Engineer: A phenylalanine stands out on one strand of this site, in a cadherin domain of human protocadherin-15. The target sequence is: PATIVAIDEESRNGTILVDNMLIKGTAGGPDPTIELSLKDNVDYWVLMDPVKQMLFLNSTGRVLDRDPPMNIHSIVVQVQCINKKVGTIIYHEVRIVVRDRNDNSPTF

The starting antibody Fv is: VH: EVQLVQSGPELKKPGASVKVSCKASGYTFTSYRINWVRQAPGQGLEWMGWIRTDTGEPTYADDFKGRFVFSLDTSVSTAYLQISSLKAEDTAVYYCERENGHDNWGQGTLVTVSS VL: DIQVTQSPSSLSASVGDRVTITCITSTDILPFLNWYQQKPGKVPKLLISGAYDLHPGVPSRFSGSGSGTDFTLTISSLQPEDVATYYCLQIFTNPLTFGQGTKVEIK

Backbone model:
Amino acid sequence: PATIVAIDEESRNGTILVDNMLIKGTAGGPDPTIELSLKDNVDYWVLMDPVKQMLFLNSTGRVLDRDPPMNIHSIVVQVQCINKKVGTIIYHEVRIVVRDRNDNSPTF
Amino acid sequence: EVQLVQSGPELKKPGASVKVSCKASGYTFTSYRINWVRQAPGQGLEWMGWIRTDTGEPTYADDFKGRFVFSLDTSVSTAYLQISSLKAEDTAVYYCERENGHDNWGQGTLVTVSS
Amino acid sequence: DIQVTQSPSSLSASVGDRVTITCITSTDILPFLNWYQQKPGKVPKLLISGAYDLHPGVPSRFSGSGSGTDFTLTISSLQPEDVATYYCLQIFTNPLTFGQGTKVEIK
């Protein structure tokens, strides 16, 4: 199933996109049970801390912008999870919806 | 195929100026910043700054404010580094690089400043 | 500015050895750190982006770890073609800052 989050355009570098992906297993450290990596990370807008299972906005030196010419309305990445015990691979889709700063809706 | 092709080596005297070009191909030039990186002979890599190719707005690291000027000609997908009032310590290889996780480097331009 | 201290400045190891290179930053940079390889006479190549992500085409013997202020590049089994200088680059905030480099040689 997909994880869907929303951020405003022009959000700051390092904005937390996902604070815990809740993927079962331990990535990183001395005895990991899974390996996590980012796939389809177009223009490297997302960085991951696999130990904490966090995703961050990578906007160093640029601004995420819905308007032309950048015209980014969403960012979609796949988090690849390899189970180190059995070797199976599962993909967790993360979809980041980019909101217009001037049109933020009430809470859902 | 993405390519960044830089102009050839330069031999200059102190006090002169040099302009290094970095011609990009294989992608939409105005969608990505161009970084400039310096490497003096036998030394490490040093980030000089970048230029936004959509606006032409440069950002310089503190040591490169003044004599170093980044510019563009978007009609030919080219970024430029101009160094004025050249000093011996400006002798280095200068690289251009396409931003943020894209591993696209120019081949480097050796600028030698010698009397 | 964020200071990046890379260690060691050089090392010599045998083929097959595990090699570890460390970068320590003056402030928390999350996982916003890249690793680069520069072979003699060549342009730099990206090995790892964002502390962990192996760049396409890079051999799996390379791995990265760390977040916050302490970061490590590991070569699990050193090969002759790994003779190079390795650099980390903090990519969290402007100005971007390279470590001073680690020269890796074969004994």

How do they meet?

Analyst: That phenylalanine, F56, lies against VL L30, VL P31 and VL F32. VH R33 and VH W50 meet the loop at G61, while VH Y32 and VH H102 hydrogen-bond to D43. Residues without VH or VL belong to the target, and numbering is sequential along each chain. All structures and outcomes here are model predictions, untested by experiment.

Engineer: With the start as the reference, what does VH E99→A do in CDR-H3?

Analyst: The modelled interface improves, and this mutant becomes the reference. Neither residue holds a steady target contact, so contacts don't explain the gain. Shedding an unpaired charge near the interface may help.

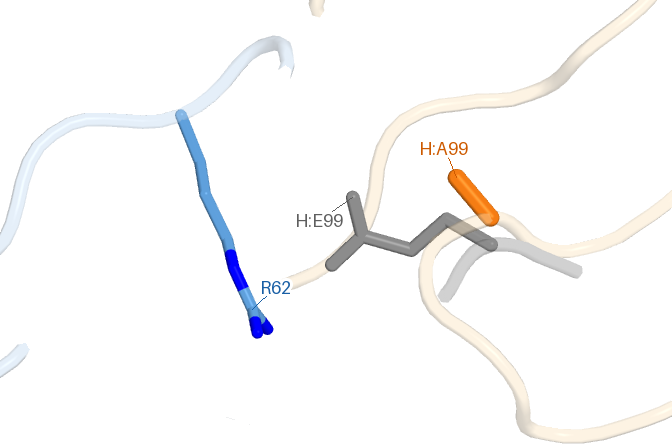
VH E99→A near target R62, with the old side chain gray, the new one orange and the target blue. In every panel, a dashed line is a polar contact in that particular model; some don't hold up in repeat predictions, and the text doesn't count them.

Engineer: And VL L30→D, in CDR-L1?

Analyst: It is predicted to be neutral, so the reference stays. Leucine rests on G14 and F56, whereas aspartate meets K24 in a different pose. That shift makes it hard to say whether the original site accepts a charge.

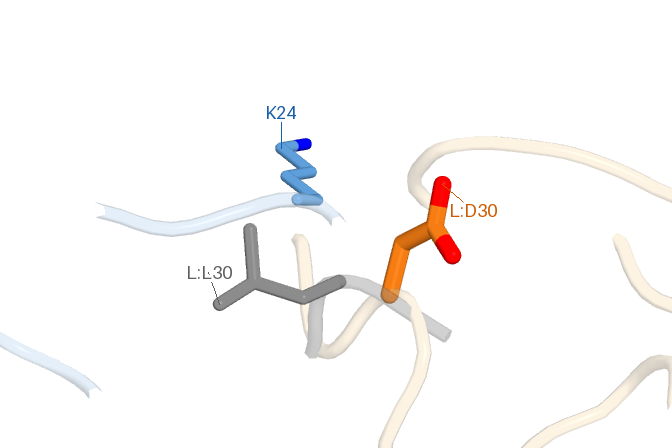
VL L30→D with target K24, the old binder overlaid on the new pose.

Engineer: What about VH W50→K, in CDR-H2?

Analyst: Computed binding goes down. Tryptophan covers T60 and G61, but lysine finds no lasting partner. VL H55 gains a hydrogen bond to Y44, while VH Y32 loses its packing on D43. A broad ring probably suits the exposed backbone around a glycine better than a flexible, charged chain.

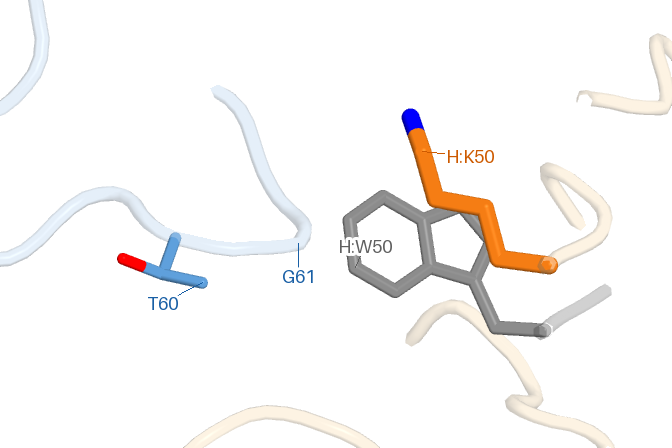
VH W50→K beside target T60 and G61.

Engineer: How do VL F92→S and VL L96→I fare together in CDR-L3?

Analyst: The mutant ranks far lower. Serine keeps the backbone hydrogen bond to N13, and VL 96 only grazes T60 either way. Contacts shift further off: VH H102 loses D43 and Y44, and VH R98 gains a salt bridge to D43. The phenylalanine may support the loop's shape, but neither substitution is isolated.

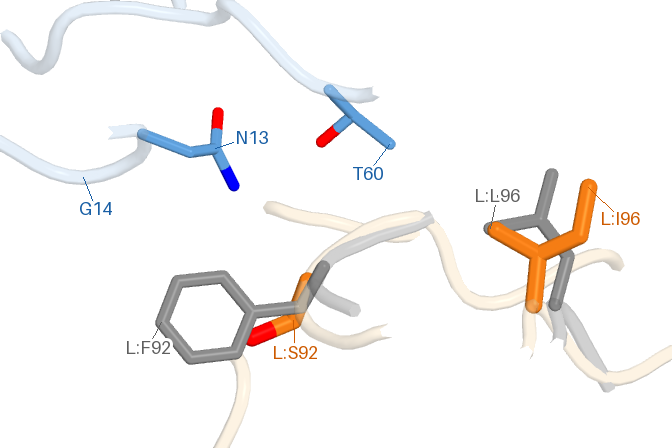
VL F92→S and VL L96→I with target N13, G14 and T60.

Engineer: Suppose we pair VH Y32→H in CDR-H1 with VL Y52→G in CDR-L2?

Analyst: The modelled interface deteriorates. The VH tyrosine's hydrogen bond and packing with D43 disappear, as does the VL tyrosine's contact with P50. The pose changes, leaving glycine faintly touching P1 and A2. Losing contacts on both flanks plausibly lets the Fv slip.

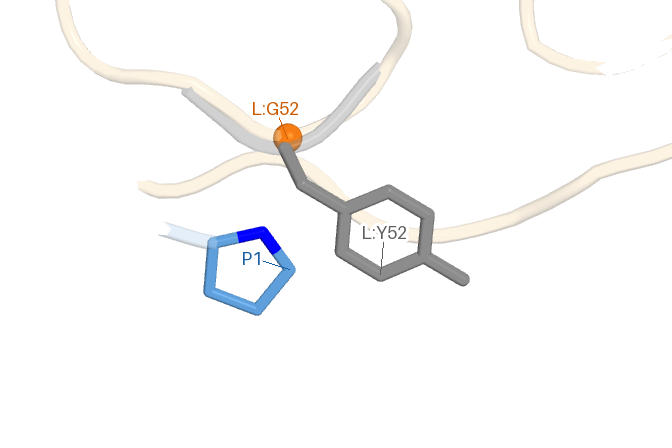
VL Y52→G with target P1, the old binder overlaid on the new pose.

Engineer: What of VH Y32→T, VH G101→R and VL F32→M?

Analyst: The combination is predicted to be severely damaging, and the model cannot place the antibody reliably. In the reference, VH Y32 bonds to D43, VH G101 skims Y44, and VL F32 nestles among N13, G14, L47, F56 and N58. Methionine may fill that patch poorly, or arginine may crowd CDR-H3.

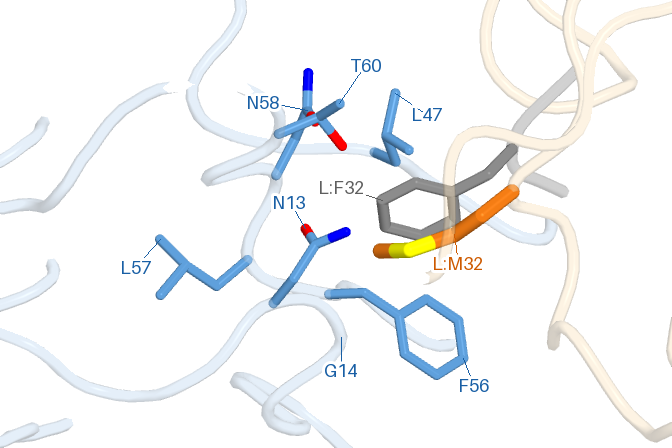
VL F32→M with target residues including G14, L47, F56 and N58.

Engineer: How about VL L30→F with VL D53→E in CDR-L2?

Analyst: That mutant ranks lower. Phenylalanine only brushes F56, where leucine packs against both F56 and G14. Glutamate trades aspartate's packing on L38 for glancing contact with L38 and N41. Both side chains grow yet touch less, suggesting a poorer fit.

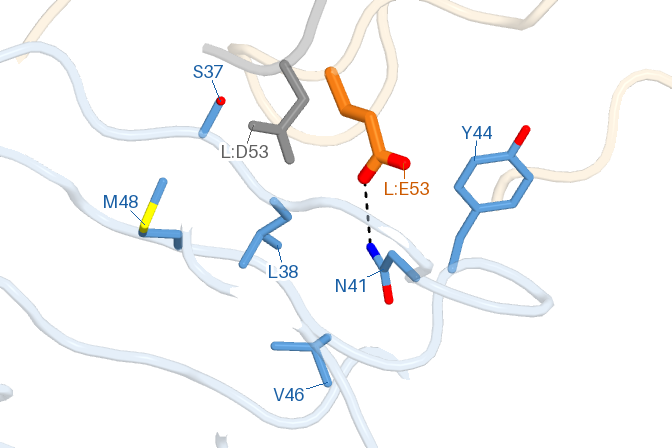
VL D53→E with target residues including L38, N41 and Y44.

Engineer: What happens with VH R33→K, VH G101→P and VL G50→V?

Analyst: Computed binding goes down sharply, with no dependable pose. In the reference, the arginine lies on G61, VH G101 grazes Y44, and VL G50 sits just at L47 and M48. Glycine leaves room and permits unusual backbone angles, so proline or valine could obstruct the fit.

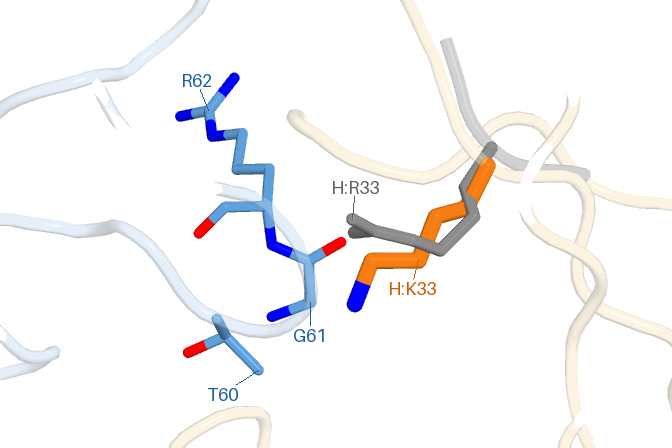
VH R33→K with target T60, G61 and R62, the mutant overlaid on the earlier pose.

Engineer: And VL F32→I together with VL G50→N?

Analyst: The pair is predicted to be strongly deleterious, again without a trustworthy pose. Both original residues border L47, the ring broadly and the glycine lightly. Branched isoleucine may not reproduce the ring's flat surface, and asparagine may lack space.

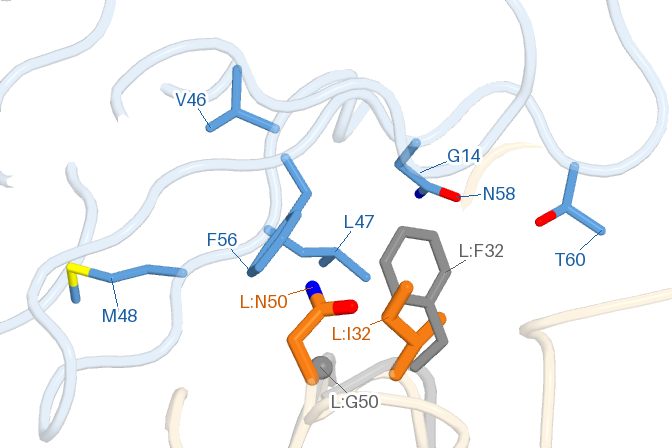
VL F32→I and VL G50→N near target L47, M48 and F56, the mutant overlaid on the earlier pose.

Engineer: What do VH Y32→F, VH G101→N and VL Y52→F give?

Analyst: A lower-ranking mutant. VL F52 extends its packing from P50 to D49 and V51, and VH N101 settles on Y44. But VH F32, resting on D43 and R62, has no hydroxyl to bond with D43, and VH H102 loses D43 and Y44. The added packing apparently fails to offset those losses.

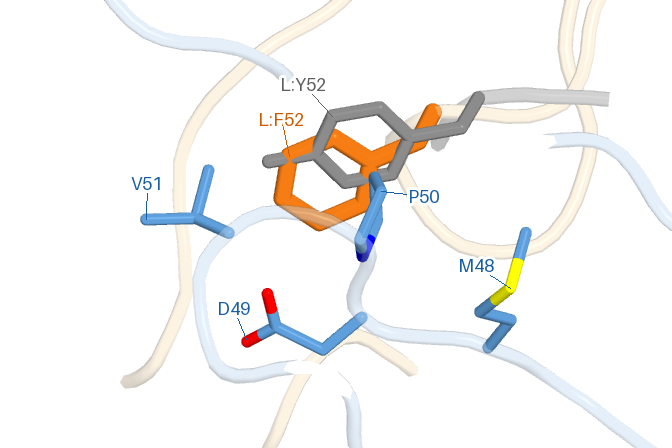
VL Y52→F beside target M48, D49, P50 and V51.

Engineer: What about VH Y32→R with VH W50→H?

Analyst: The modelled interface deteriorates markedly. Arginine replaces tyrosine's hydrogen bond to D43 with a salt bridge, but comes close to the positive R62. Histidine gives up tryptophan's hold on T60 and G61. Repulsion, lost packing or both could outweigh the new charge pair.

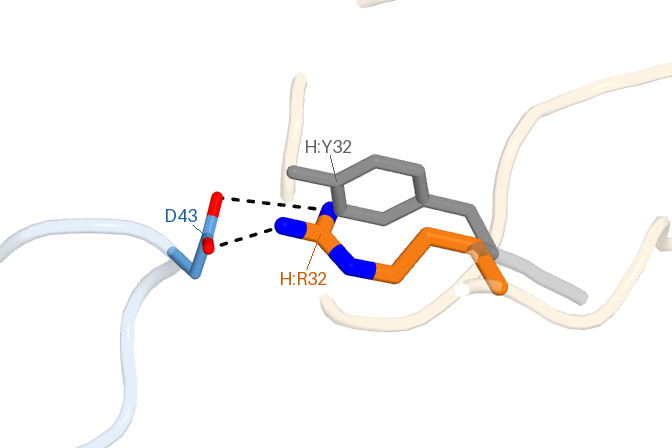
VH Y32→R beside target D43.

Engineer: How does VL L30→P with VL I91→Q in CDR-L3 compare?

Analyst: It is predicted to be advantageous and becomes the reference. Proline retains F56 but not G14, and glutamine keeps the backbone bond to T60. VH T28 now reaches P69, VH Y32 moves onto R62, and VH R33 forms a backbone-to-backbone hydrogen bond with G61. VH Y32 and VH H102 both lose their bonds to D43, so those appear dispensable. Proline may stiffen CDR-L1 and glutamine may suit the polar surroundings, but the credit cannot be divided.

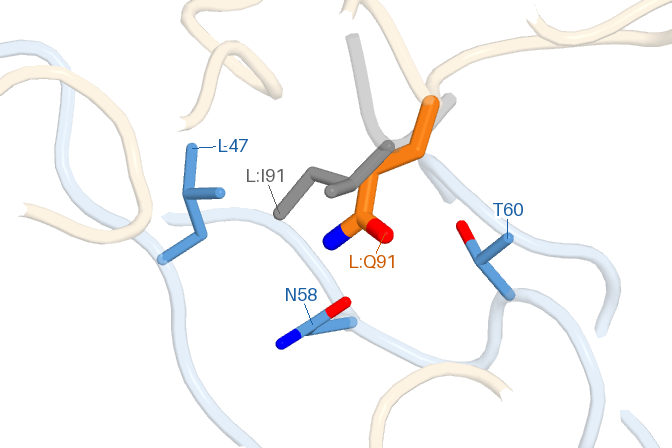
VL I91→Q with target L47, N58 and T60.

Engineer: From there, what do VL P30→I and VL Q91→I do?

Analyst: Computed binding goes down steeply. The local contacts with F56 and T60 persist, but VH Y32 returns from R62 to D43, VH T28 leaves P69, and VH R33 bonds to G61 without the backbone pairing. These VL positions seem to influence how VH sits.

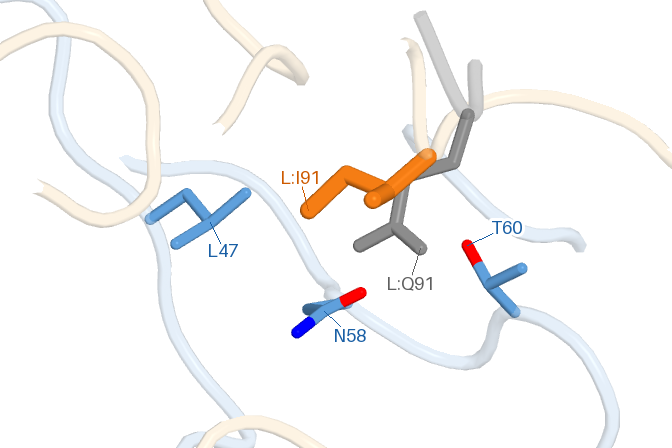
VL Q91→I with target L47, N58 and T60.

Engineer: And VH R33→K alone, in CDR-H1?

Analyst: It is predicted to be tolerated, ranking about level, and the reference keeps arginine. Lysine preserves both the packing and the backbone bond with G61, neither of which seems to need arginine's tip. That points toward the glycine substitutions in the earlier triple mutant, although its background differs.

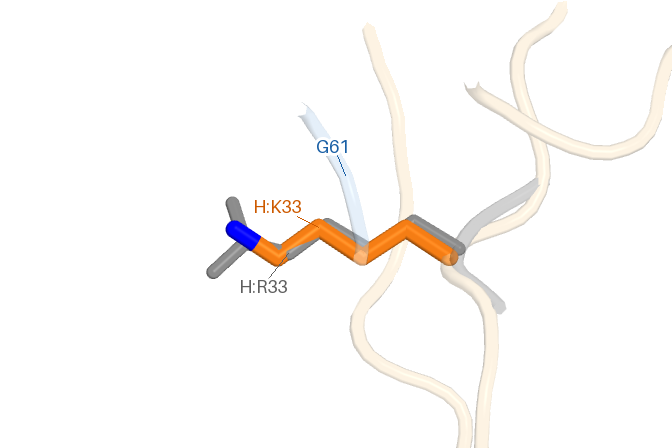
VH R33→K beside target G61.

Engineer: What comes of VL F32→P with VL L96→I?

Analyst: The mutant ranks much lower, and its placement is uncertain. VL L96 has only slight contact with T60 to lose, whereas proline removes the ring spanning G14, L47 and F56 and constrains the backbone. The ring is the likelier cause, though VL L96→I also appears in another low-ranking pair.

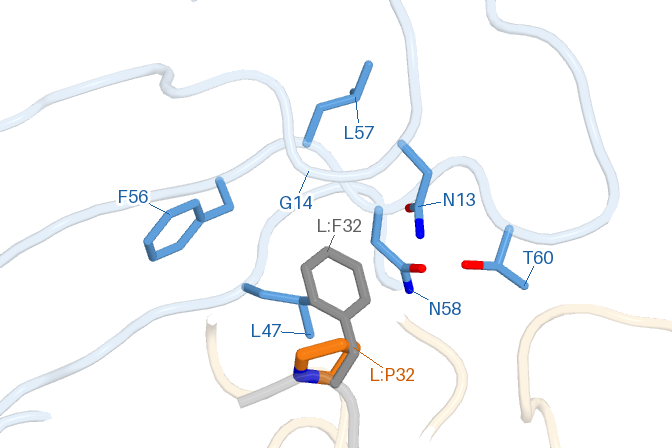
VL F32→P with target residues including G14, L47, F56 and N58.

Engineer: What about VL D53→Y and VL H55→W in CDR-L2, plus VL N94→S in CDR-L3?

Analyst: They are predicted to be beneficial together, and this mutant becomes the reference. None of the old residues has a steady target contact. The new tyrosine and tryptophan both pack against Y44, while serine stays unengaged. Enclosing Y44 with aromatic rings is the likely gain, though no substitution is isolated.

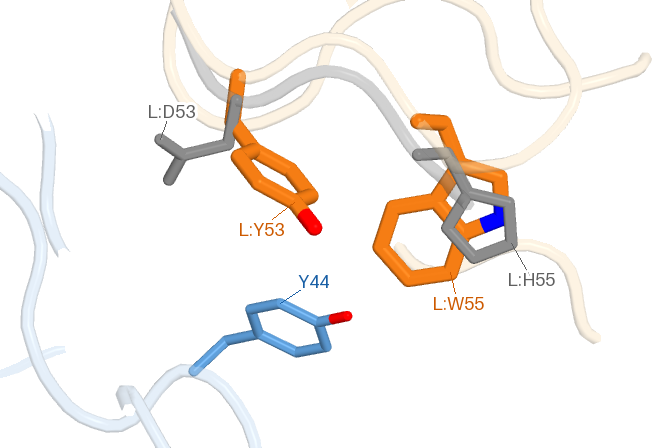
VL D53→Y and VL H55→W beside target Y44.

Engineer: And VH A99→Y with VL F92→K?

Analyst: The modelled interface deteriorates greatly. Alanine, which by now packs on G61, gives way to a tyrosine lying on T60. Lysine keeps the backbone bond to N13. New hydrogen bonds form to N58 and R62, but VH H102 loses Y44, VL P30 loses F56, and VL P31 shifts from D49 to M48. Extra bulk at VH 99 or the missing VL ring may displace the loops.

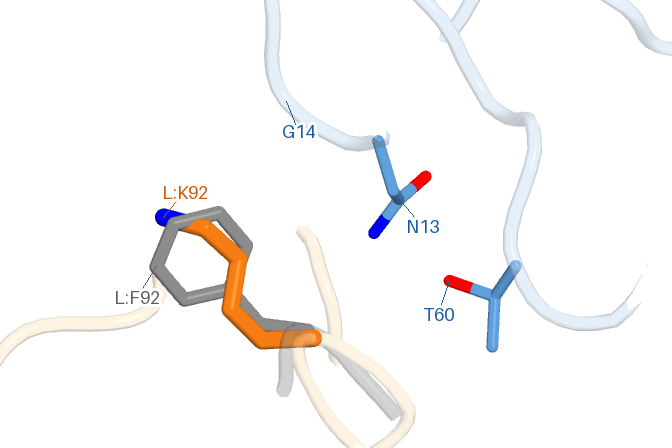
VL F92→K with target N13, G14 and T60.

Engineer: Which design comes out best overall?

Analyst: The one carrying VH E99→A with VL L30→P, VL D53→Y, VL H55→W, VL I91→Q and VL N94→S. It ranks far higher than the start, with a confidently predicted interface. Its sequence is: VH: EVQLVQSGPELKKPGASVKVSCKASGYTFTSYRINWVRQAPGQGLEWMGWIRTDTGEPTYADDFKGRFVFSLDTSVSTAYLQISSLKAEDTAVYYCERANGHDNWGQGTLVTVSS VL: DIQVTQSPSSLSASVGDRVTITCITSTDIPPFLNWYQQKPGKVPKLLISGAYYLWPGVPSRFSGSGSGTDFTLTISSLQPEDVATYYCLQQFTSPLTFGQGTKVEIK

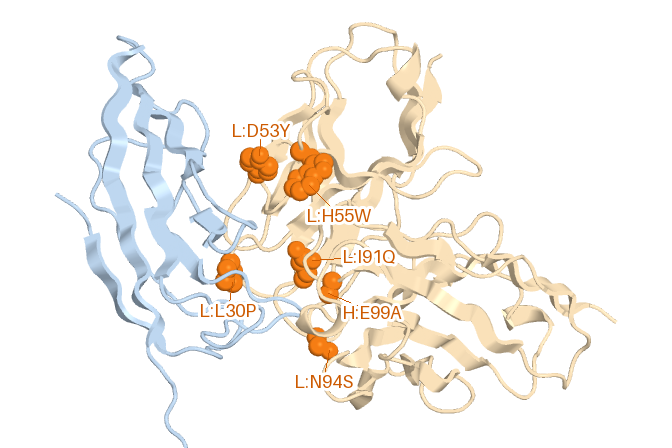
The final complex, with the target pale blue, the binder pale orange and side chains that differ from the start as orange spheres.

Engineer: So what does this target want from a binder?

Analyst: The predictions favor aromatic cover on several patches: VL F32 over L47 and F56, VH W50 over T60 and G61, VL Y52 on P50, and VL Y53 and VL W55 around Y44. Of these, only VH W50 is changed on its own.

Around T60, G61 and R62, they favor a close fit, with small VH A99, hydrogen bonds from VH Y32 and VH N100, and backbone bonds from VL Q91 and VH 33, where arginine or lysine serves. VL P30 and VL Q91 are favored as a pair, and VL F92 is worth keeping even though its bond to N13 uses only backbone.

They disfavor combinations that replace VL G50 or VH G101, strip the contact rings of their size or aromatic character, or put a positive charge at VH 32, close to R62. Hydrogen bonds to D43 appear expendable when the binder sits closely against the G61 loop.